# A nanobody against a DUF2147 domain-containing protein

The surface covered by the starting nanobody centred on a strand of the target with an exposed phenylalanine. Beside the strand lay a loop rich in small hydrophobic residues, and beyond that a helical turn and a loop bearing asparagines. The target was a DUF2147 domain-containing protein from Pseudomonadota, possibly a single domain of it.

Target sequence: MVPYIQEIEVAKNYPNGRVFRIAGTFAAYEAVPPEAIVGAWEVNDSGEISGEFVFNPNYDRIKWPSPKKH

Starting nanobody: EVQLVESGGGLVQPGGSLRLSCTASGMIFGILSMGWYRQAPGNQRELAATINVFDTTKYADSVKGRFTISRDKNTVYLQMNSLKPEDTAVYYCHLVLLRYSGGSRDYWGQGTQVTVSS

The predicted pose of the binder on its target:
Amino acid sequence: MVPYIQEIEVAKNYPNGRVFRIAGTFAAYEAVPPEAIVGAWEVNDSGEISGEFVFNPNYDRIKWPSPKKH
Amino acid sequence: EVQLVESGGGLVQPGGSLRLSCTASGMIFGILSMGWYRQAPGNQRELAATINVFDTTKYADSVKGRFTISRDKNTVYLQMNSLKPEDTAVYYCHLVLLRYSGGSRDYWGQGTQVTVSS
Repeated sequence: MVPYIQEIEVAKNYPNGRVFRIAGTFAAYEAVPPEAIVGAWEVNDSGEISGEFVFNPNYDRIKWPSPKKH
Repeated sequence: EVQLVESGGGLVQPGGSLRLSCTASGMIFGILSMGWYRQAPGNQRELAATINVFDTTKYADSVKGRFTISRDKNTVYLQMNSLKPEDTAVYYCHLVLLRYSGGSRDYWGQGTQVTVSS
């Protein structure tokens, strides 16, 4: 799994956190169901994506096809 | 604005049980984690139990086998059995919300007192 450019940029703001990949298109006022969350990247204390992508076992790839943007 | 409503605390004898609940309401983009931290007087706030969007649960060693966390949509429950005086603390609901950017933000409840006394 390769990080999207947007995920790399967001990670800089979340040291020691996670950056989540969301399938589908949602407005900020909408609710993202757990099944649309593909998974997350771990972010180290320098704001860099580290380690492997952690998949969400509840992700429904049929209802929410993964985005292709990188 | 996101709001957390906690309930279920109180006074109970050692060996007793309590069930805490916490409901998140308001503008919620996505729930990544819900759980409970506790703080006894003179102590640091410590994790009691969490459940995340991956259905992974985590418990403090001191509560394993006695506490059970579960979630139904925007409500998290903590079933506390075989309570001991050392479980006396303020229990804070903890919510981690998904940000539109893909990051996260933490929210804390006001706390509910649990007192275990003979």

All structures and outcomes described here came from computational prediction and may not reflect real binding. Residues are numbered sequentially along each chain, without an antibody numbering scheme.

At the start, the nanobody's CDR3 lay along the strand at the target's Phe20. CDR1 reached Phe20 and the loop around Ala28 and Val32, while CDR2 extended to Pro34 and Asn58. Each variant was made from the best design so far and compared with it.

## CDR1 and the hydrophobic patch

The first swap was F29S in CDR1. The binder's Phe29 had rested against the target's Ile22, Phe26, Ala28 and Val32, with a main-chain hydrogen bond to Val32. The variant scored far below the starting design. No reliable pose emerged, but serine probably left too much of this hydrophobic patch uncovered.

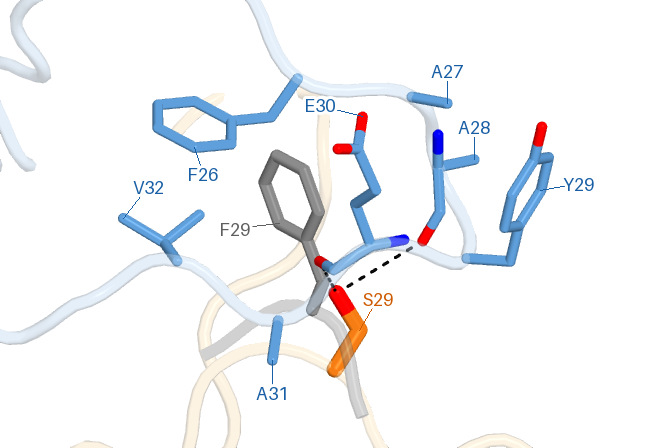
F29S beside target residues Phe26 to Val32, with the old side chain in gray, the new one in orange and the target's residues in blue. The close-ups each come from a single predicted structure, whose polar contacts are dashed; the text follows the consensus of the predictions, so the two can differ.

The next variant combined F29H with L98D and G102E in CDR3. Besides Phe29, this replaced Leu98, which touched the target's Phe20, Ile22 and Val32, and Gly102, whose backbone paired with that of Phe20. Together the swaps were predicted to be strongly deleterious, and the complex could not be modelled with confidence. Polar and charged groups on a greasy surface were a plausible cause, though no single swap could be blamed.

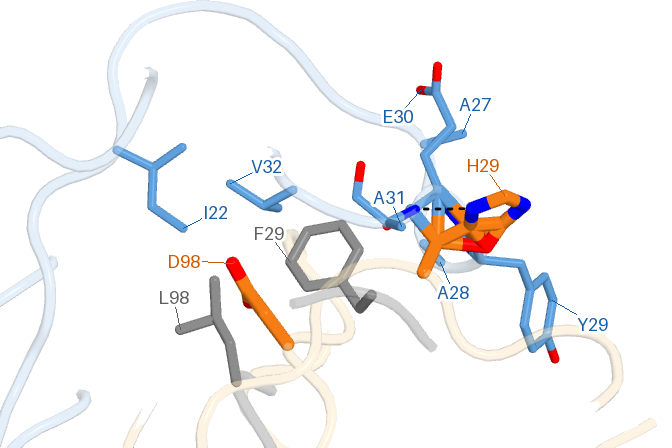
F29H and L98D near the target's Ile22 and the stretch from Ala27 to Val32.

## CDR3 near Tyr14 and Arg18

V96E, R99H and S101D came together in CDR3. The binder's Val96 had made no consistent contact, Arg99 had only grazed the target's Tyr14, and Ser101 had leaned on Val10. This variant was predicted to bind more tightly and became the best design so far.

Glu96 formed a salt bridge with the target's Arg18, and His99 settled against Tyr14. Asp101 kept the Val10 contact while touching and hydrogen bonding to Tyr14. Elsewhere, the binder's Ser104 gained a backbone pairing with Arg18 and its Phe54 reached Pro34 and Asn58, while CDR1 let go of Ile22, Phe26 and Tyr29 on the target. The gain probably came from better polar complementarity along CDR3, but this variant could not apportion it among the swaps.

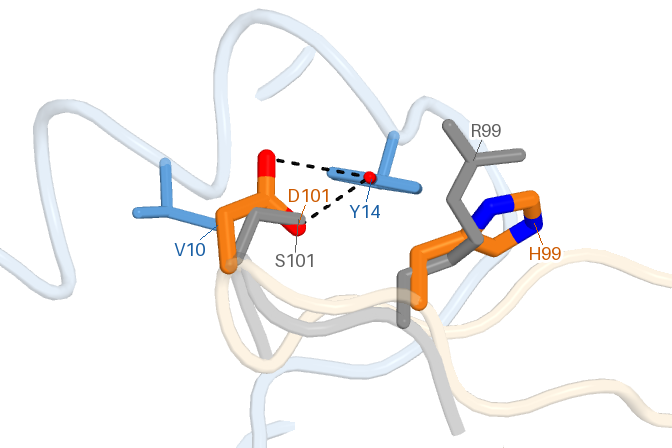
S101D and R99H with the target's Val10 and Tyr14.

## CDR1 and the loop around Val32

G30R put a long, charged side chain on a CDR1 glycine that had no lasting contact with the target. It was predicted to be neutral and was not kept. Arg30 hydrogen bonded to the backbone of the target's Val32, while the binder's Tyr100 lost touch with Ala27. A bond at the rim may have offered little over one to water.

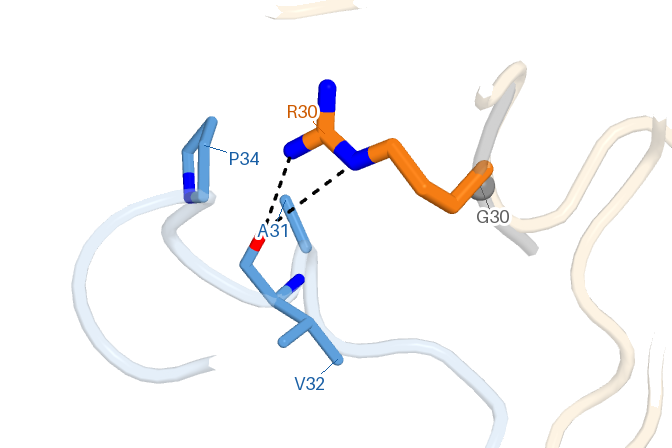
G30R beside the target's Ala31, Val32 and Pro34.

F29S was then tried in the current background, where the binder's Phe29 touched only Ala28 and Val32 of the target. The variant was predicted to bind more weakly. Ser29 merely brushed the target's Glu30 and Ala31. The penalty was smaller than before, perhaps because CDR3 now carried more of the interface.

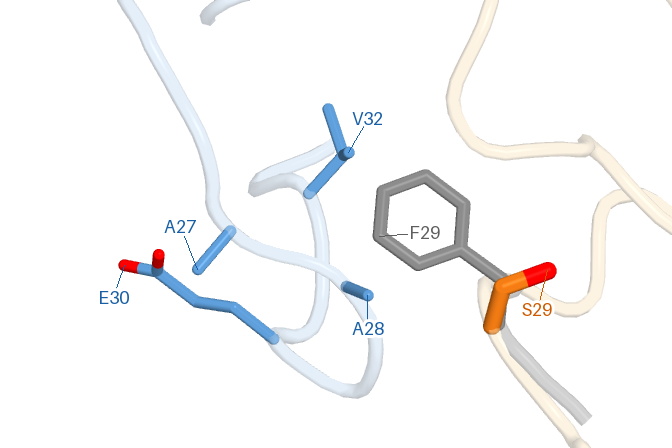
F29S with the target's Ala27, Ala28, Glu30 and Val32.

## CDR3 along the strand and its flanks

S104P replaced a binder serine that paired main chain to main chain with the target's Arg18, made a further hydrogen bond to that residue's backbone, and touched Phe20. The swap was predicted to destabilize the complex severely. There was no dependable pose to inspect, but proline lacks both an amide hydrogen and a hydroxyl, and its ring restricts the backbone, so it probably could not sustain the pairing.

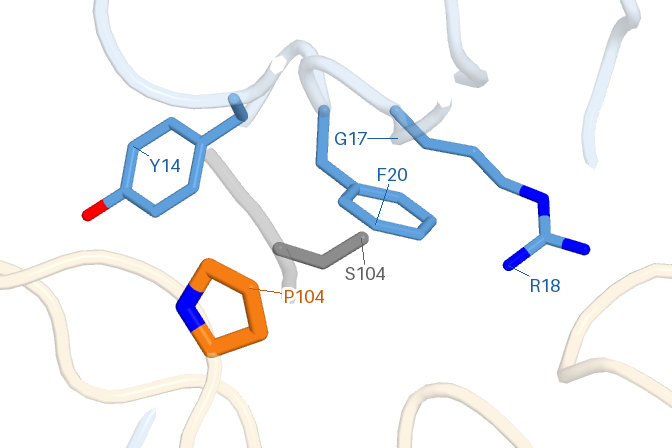
S104P near the target's Tyr14, Gly17, Arg18 and Phe20.

Another variant carried E96V, L98F and H99L. In the binder, Glu96 had held the salt bridge to Arg18, Leu98 had lain against Phe20 and Val32, and His99 had contacted Tyr14. The combination scored far below the best design so far and gave no trustworthy pose. Valine could not keep the salt bridge, but the other swaps may also have contributed.

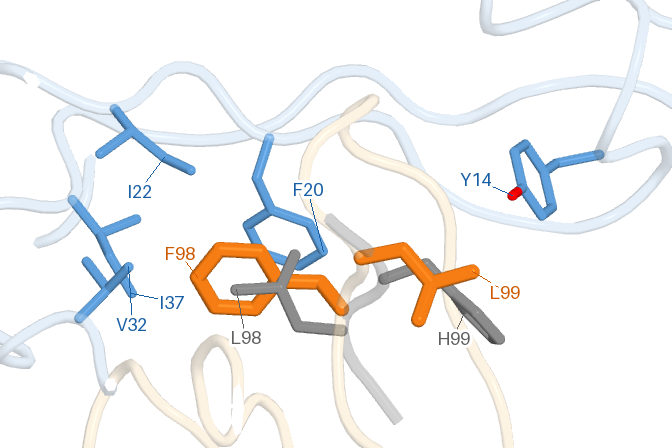
L98F and H99L among the target's Tyr14, Phe20, Ile22, Val32 and Ile37.

R105K exchanged one positive side chain for another. The binder's Arg105 had lain against the target's Tyr14 and hydrogen bonded to the backbone of Asn13. Weaker binding was predicted for the lysine variant. Lys105 kept the Tyr14 contact but lost the hydrogen bond, and the binder's Phe29 and Tyr100 shed contacts with the loop from Ala27 to Val32. Charge alone seemed insufficient, and the reach and bonding geometry of the guanidinium group probably mattered.

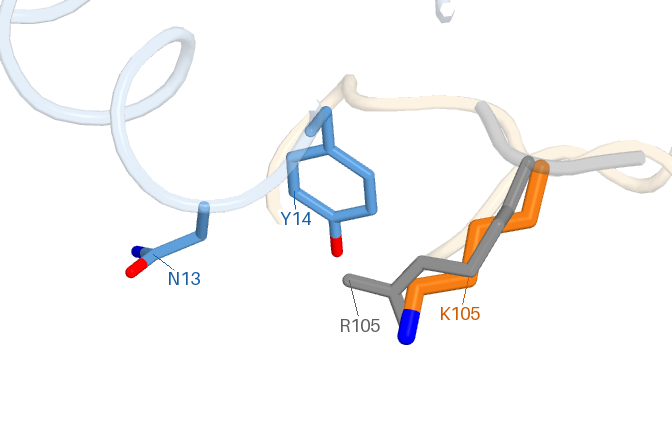
R105K with the target's Asn13 and Tyr14.

With S104Y, an aromatic ring replaced the binder serine that bonded to the backbone of Arg18 and touched Phe20. This was predicted to be highly deleterious. Tyr104 contacted the target's Tyr14, Arg18 and Phe20 and still made hydrogen bonds, but the main-chain pairing with Arg18 was gone. The binder's His99 left Tyr14, its Phe29 shifted from Ala28 and Val32 to the target's Tyr29, and Leu98 reached Ile22 and Ile37. The bulky ring apparently pushed the loop out of position, and the added contacts did not compensate.

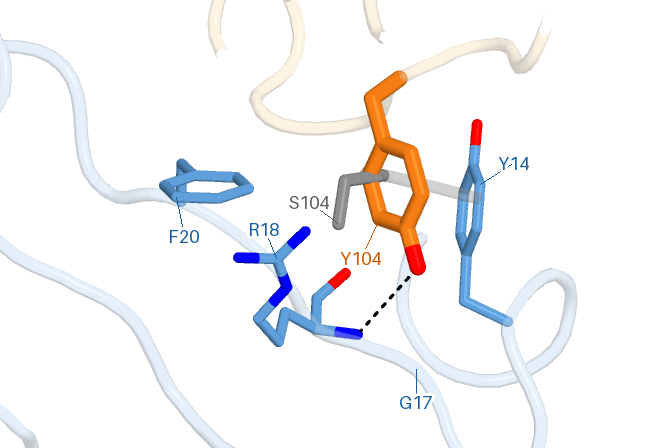
S104Y with the target's Tyr14, Gly17, Arg18 and Phe20.

D101G removed the binder side chain that touched the target's Val10 and Tyr14 and hydrogen bonded to the latter. The variant was predicted to bind much more weakly, and its placement on the target was uncertain. Losing the bond to Tyr14 while making the loop more flexible could have accounted for this.

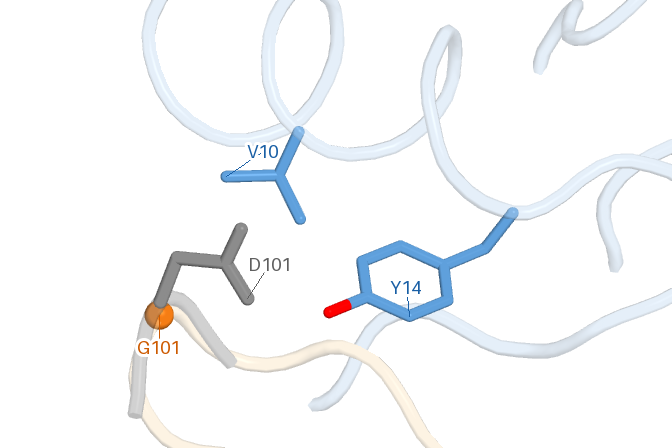
D101G beside the target's Val10 and Tyr14.

E96S changed only the binder's salt-bridge partner for Arg18. It scored well below the best design so far, by a large margin. Ser96 scarcely reached the target's Arg18, and the binder's Ser104 also lost a hydrogen bond to that residue's backbone. This isolated Glu96 as important in this background, probably because its length and charge held the arginine and steadied the neighbouring bonds.

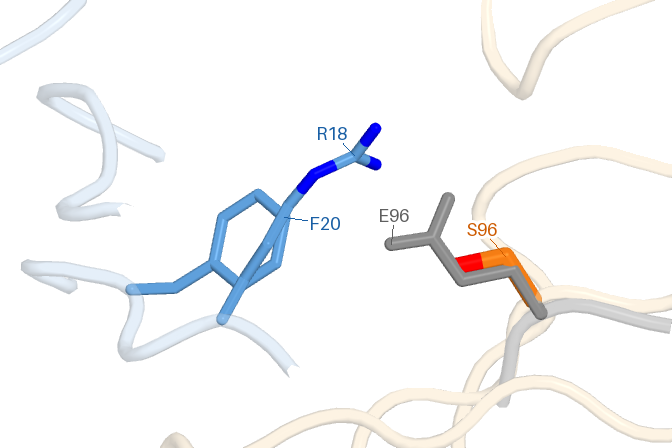
E96S with the target's Arg18 and Phe20.

L98S put a small polar residue in place of the binder leucine that touched the target's Phe20 and Val32. A large destabilization of the complex was predicted. No convincing pose was found, but serine would have offered little to fill the hydrophobic space between those residues.

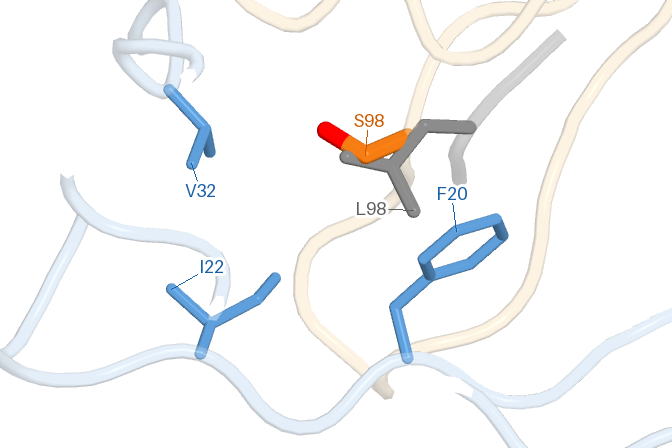
L98S near the target's Phe20, Ile22 and Val32.

The next variant joined V53T in CDR2 to H99W and G102Y in CDR3. The binder's Val53 had touched Pro34, His99 had touched Tyr14, and Gly102 had paired with the backbone of Phe20. The set scored about level with the best design so far and was not carried forward. Thr53 and Trp99 kept the old partners, and Tyr102 preserved the backbone bond while adding contacts with the target's Phe20 and Ile22. The binder's Tyr100 lost Ala27. These positions seemed to have room for change, although opposing effects could have cancelled.

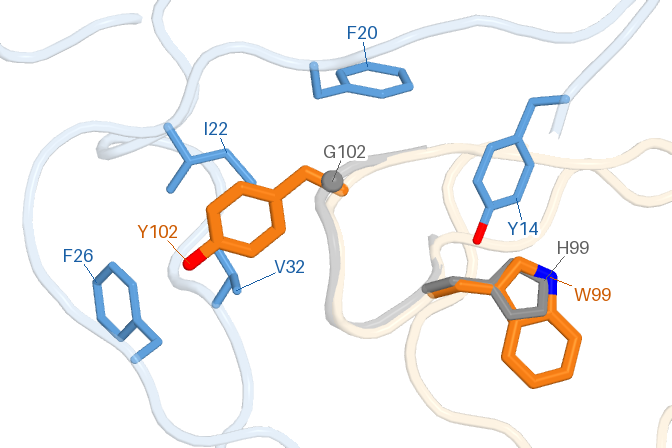
G102Y and H99W with the target's Tyr14, Phe20, Ile22, Phe26 and Val32.

D106N turned a carboxylate into an amide at a CDR3 position that had only skimmed the target's Asn16. The swap was predicted to be beneficial, and this variant became the best design so far. Asn106 hydrogen bonded to the backbone of Asn16, and the binder's Phe54 gained contact with Glu35. Meanwhile Phe29 lost the target's Ala28 and Val32, and Asp101 lost Val10. Unlike aspartate, asparagine can donate a hydrogen bond to a backbone carbonyl, which likely explained the gain.

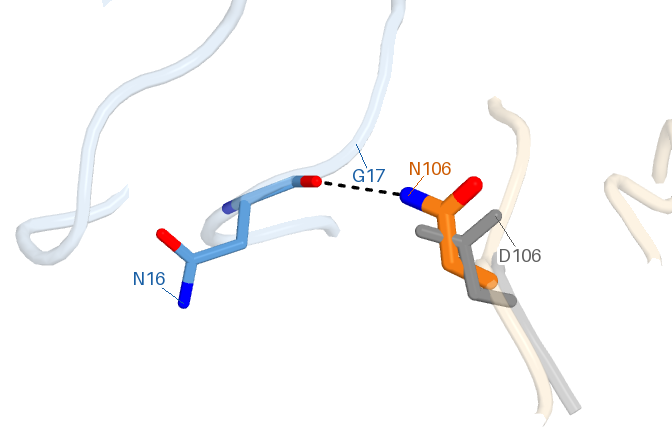
D106N with the target's Asn16 and Gly17.

## The Phe20 patch and the CDR2 edge

L98Y enlarged the binder residue lying against the target's Phe20 and Val32. The variant scored below the best design so far. Tyr98 touched the same residues, so the contacts alone did not explain the drop, though a rigid ring may have fitted less comfortably.

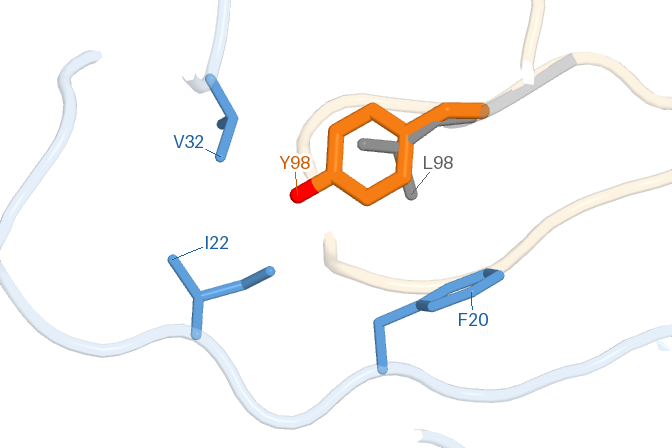
L98Y with the target's Phe20, Ile22 and Val32.

F54Y added a hydroxyl to the CDR2 ring that lay against the target's Pro34, Glu35, Asn56 and Asn58. The change was predicted to weaken binding. Tyr54 hydrogen bonded to Asn56 and the backbone of Pro34, and still touched Pro34 and Asn58, but no longer nestled against Glu35 or Asn56. The new bonds may not have repaid the lost packing and the cost of stripping water from the hydroxyl.

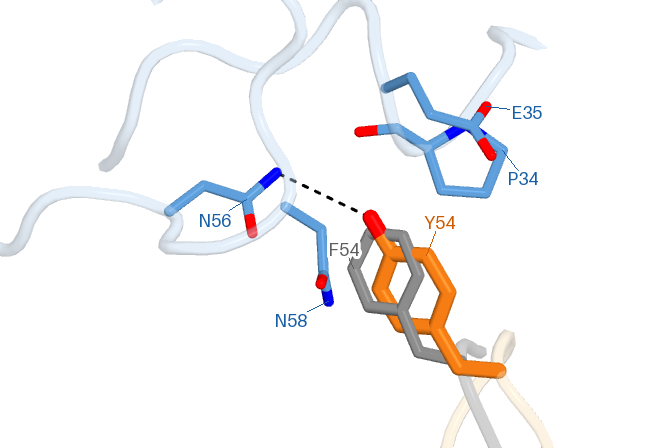
F54Y with the target's Pro34, Glu35, Asn56 and Asn58.

L98F, now on its own, replaced the binder leucine at Phe20 and Val32 with a purely hydrophobic ring. It was predicted to destabilize the complex. Phe98 kept those contacts and added the target's Ile22, while the binder's Phe29 picked up the target's Tyr29. Since serine, tyrosine and phenylalanine all scored below leucine, the site appeared to select for shape as well as hydrophobicity.

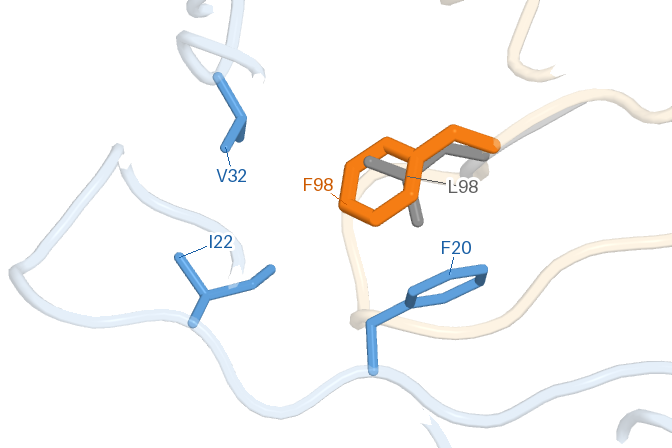
L98F with the target's Phe20, Ile22 and Val32.

## What this target wants from a binder

The best design overall carried V96E, R99H, S101D and D106N. It scored far above the starting nanobody, although its predicted interface was only moderately confident.

Final nanobody: EVQLVESGGGLVQPGGSLRLSCTASGMIFGILSMGWYRQAPGNQRELAATINVFDTTKYADSVKGRFTISRDKNTVYLQMNSLKPEDTAVYYCHLELLHYDGGSRNYWGQGTQVTVSS

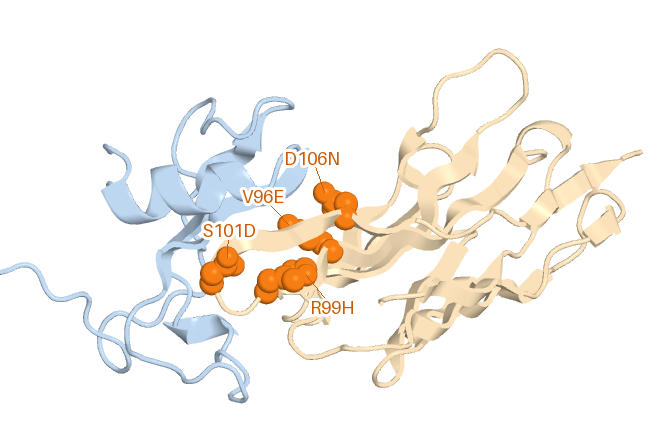
The whole final complex, with the target in pale blue, the binder in pale orange and the side chains that differ from the start as orange spheres.

The predictions favored an interface carried mainly by CDR3, with the backbone at binder positions 102 and 104 paired to the target's Phe20 and Arg18. Position 104 did best as a small serine, and position 96 as a glutamate able to reach Arg18. Around the target's Tyr14, the preferred binder residues were Asp101, hydrogen bonded to the tyrosine, and Arg105, bonded to the backbone of Asn13. Asn106 added a bond to the backbone of Asn16. Histidine or tryptophan at 99 could lie against Tyr14, though neither was tested alone.

For hydrophobic contact, the predictions favored leucine at binder position 98, against Phe20 and Val32, and phenylalanine at 54, by Pro34. Phenylalanine also outscored serine at binder position 29, although it had no steady contact in the final model. The changes to avoid were proline or bulk at 104, serine or aromatic rings at 98, removal of the acidic side chains at 96 or 101, lysine at 105 and a hydroxyl on the ring at 54. Extra contacts alone were no guide to tighter predicted binding.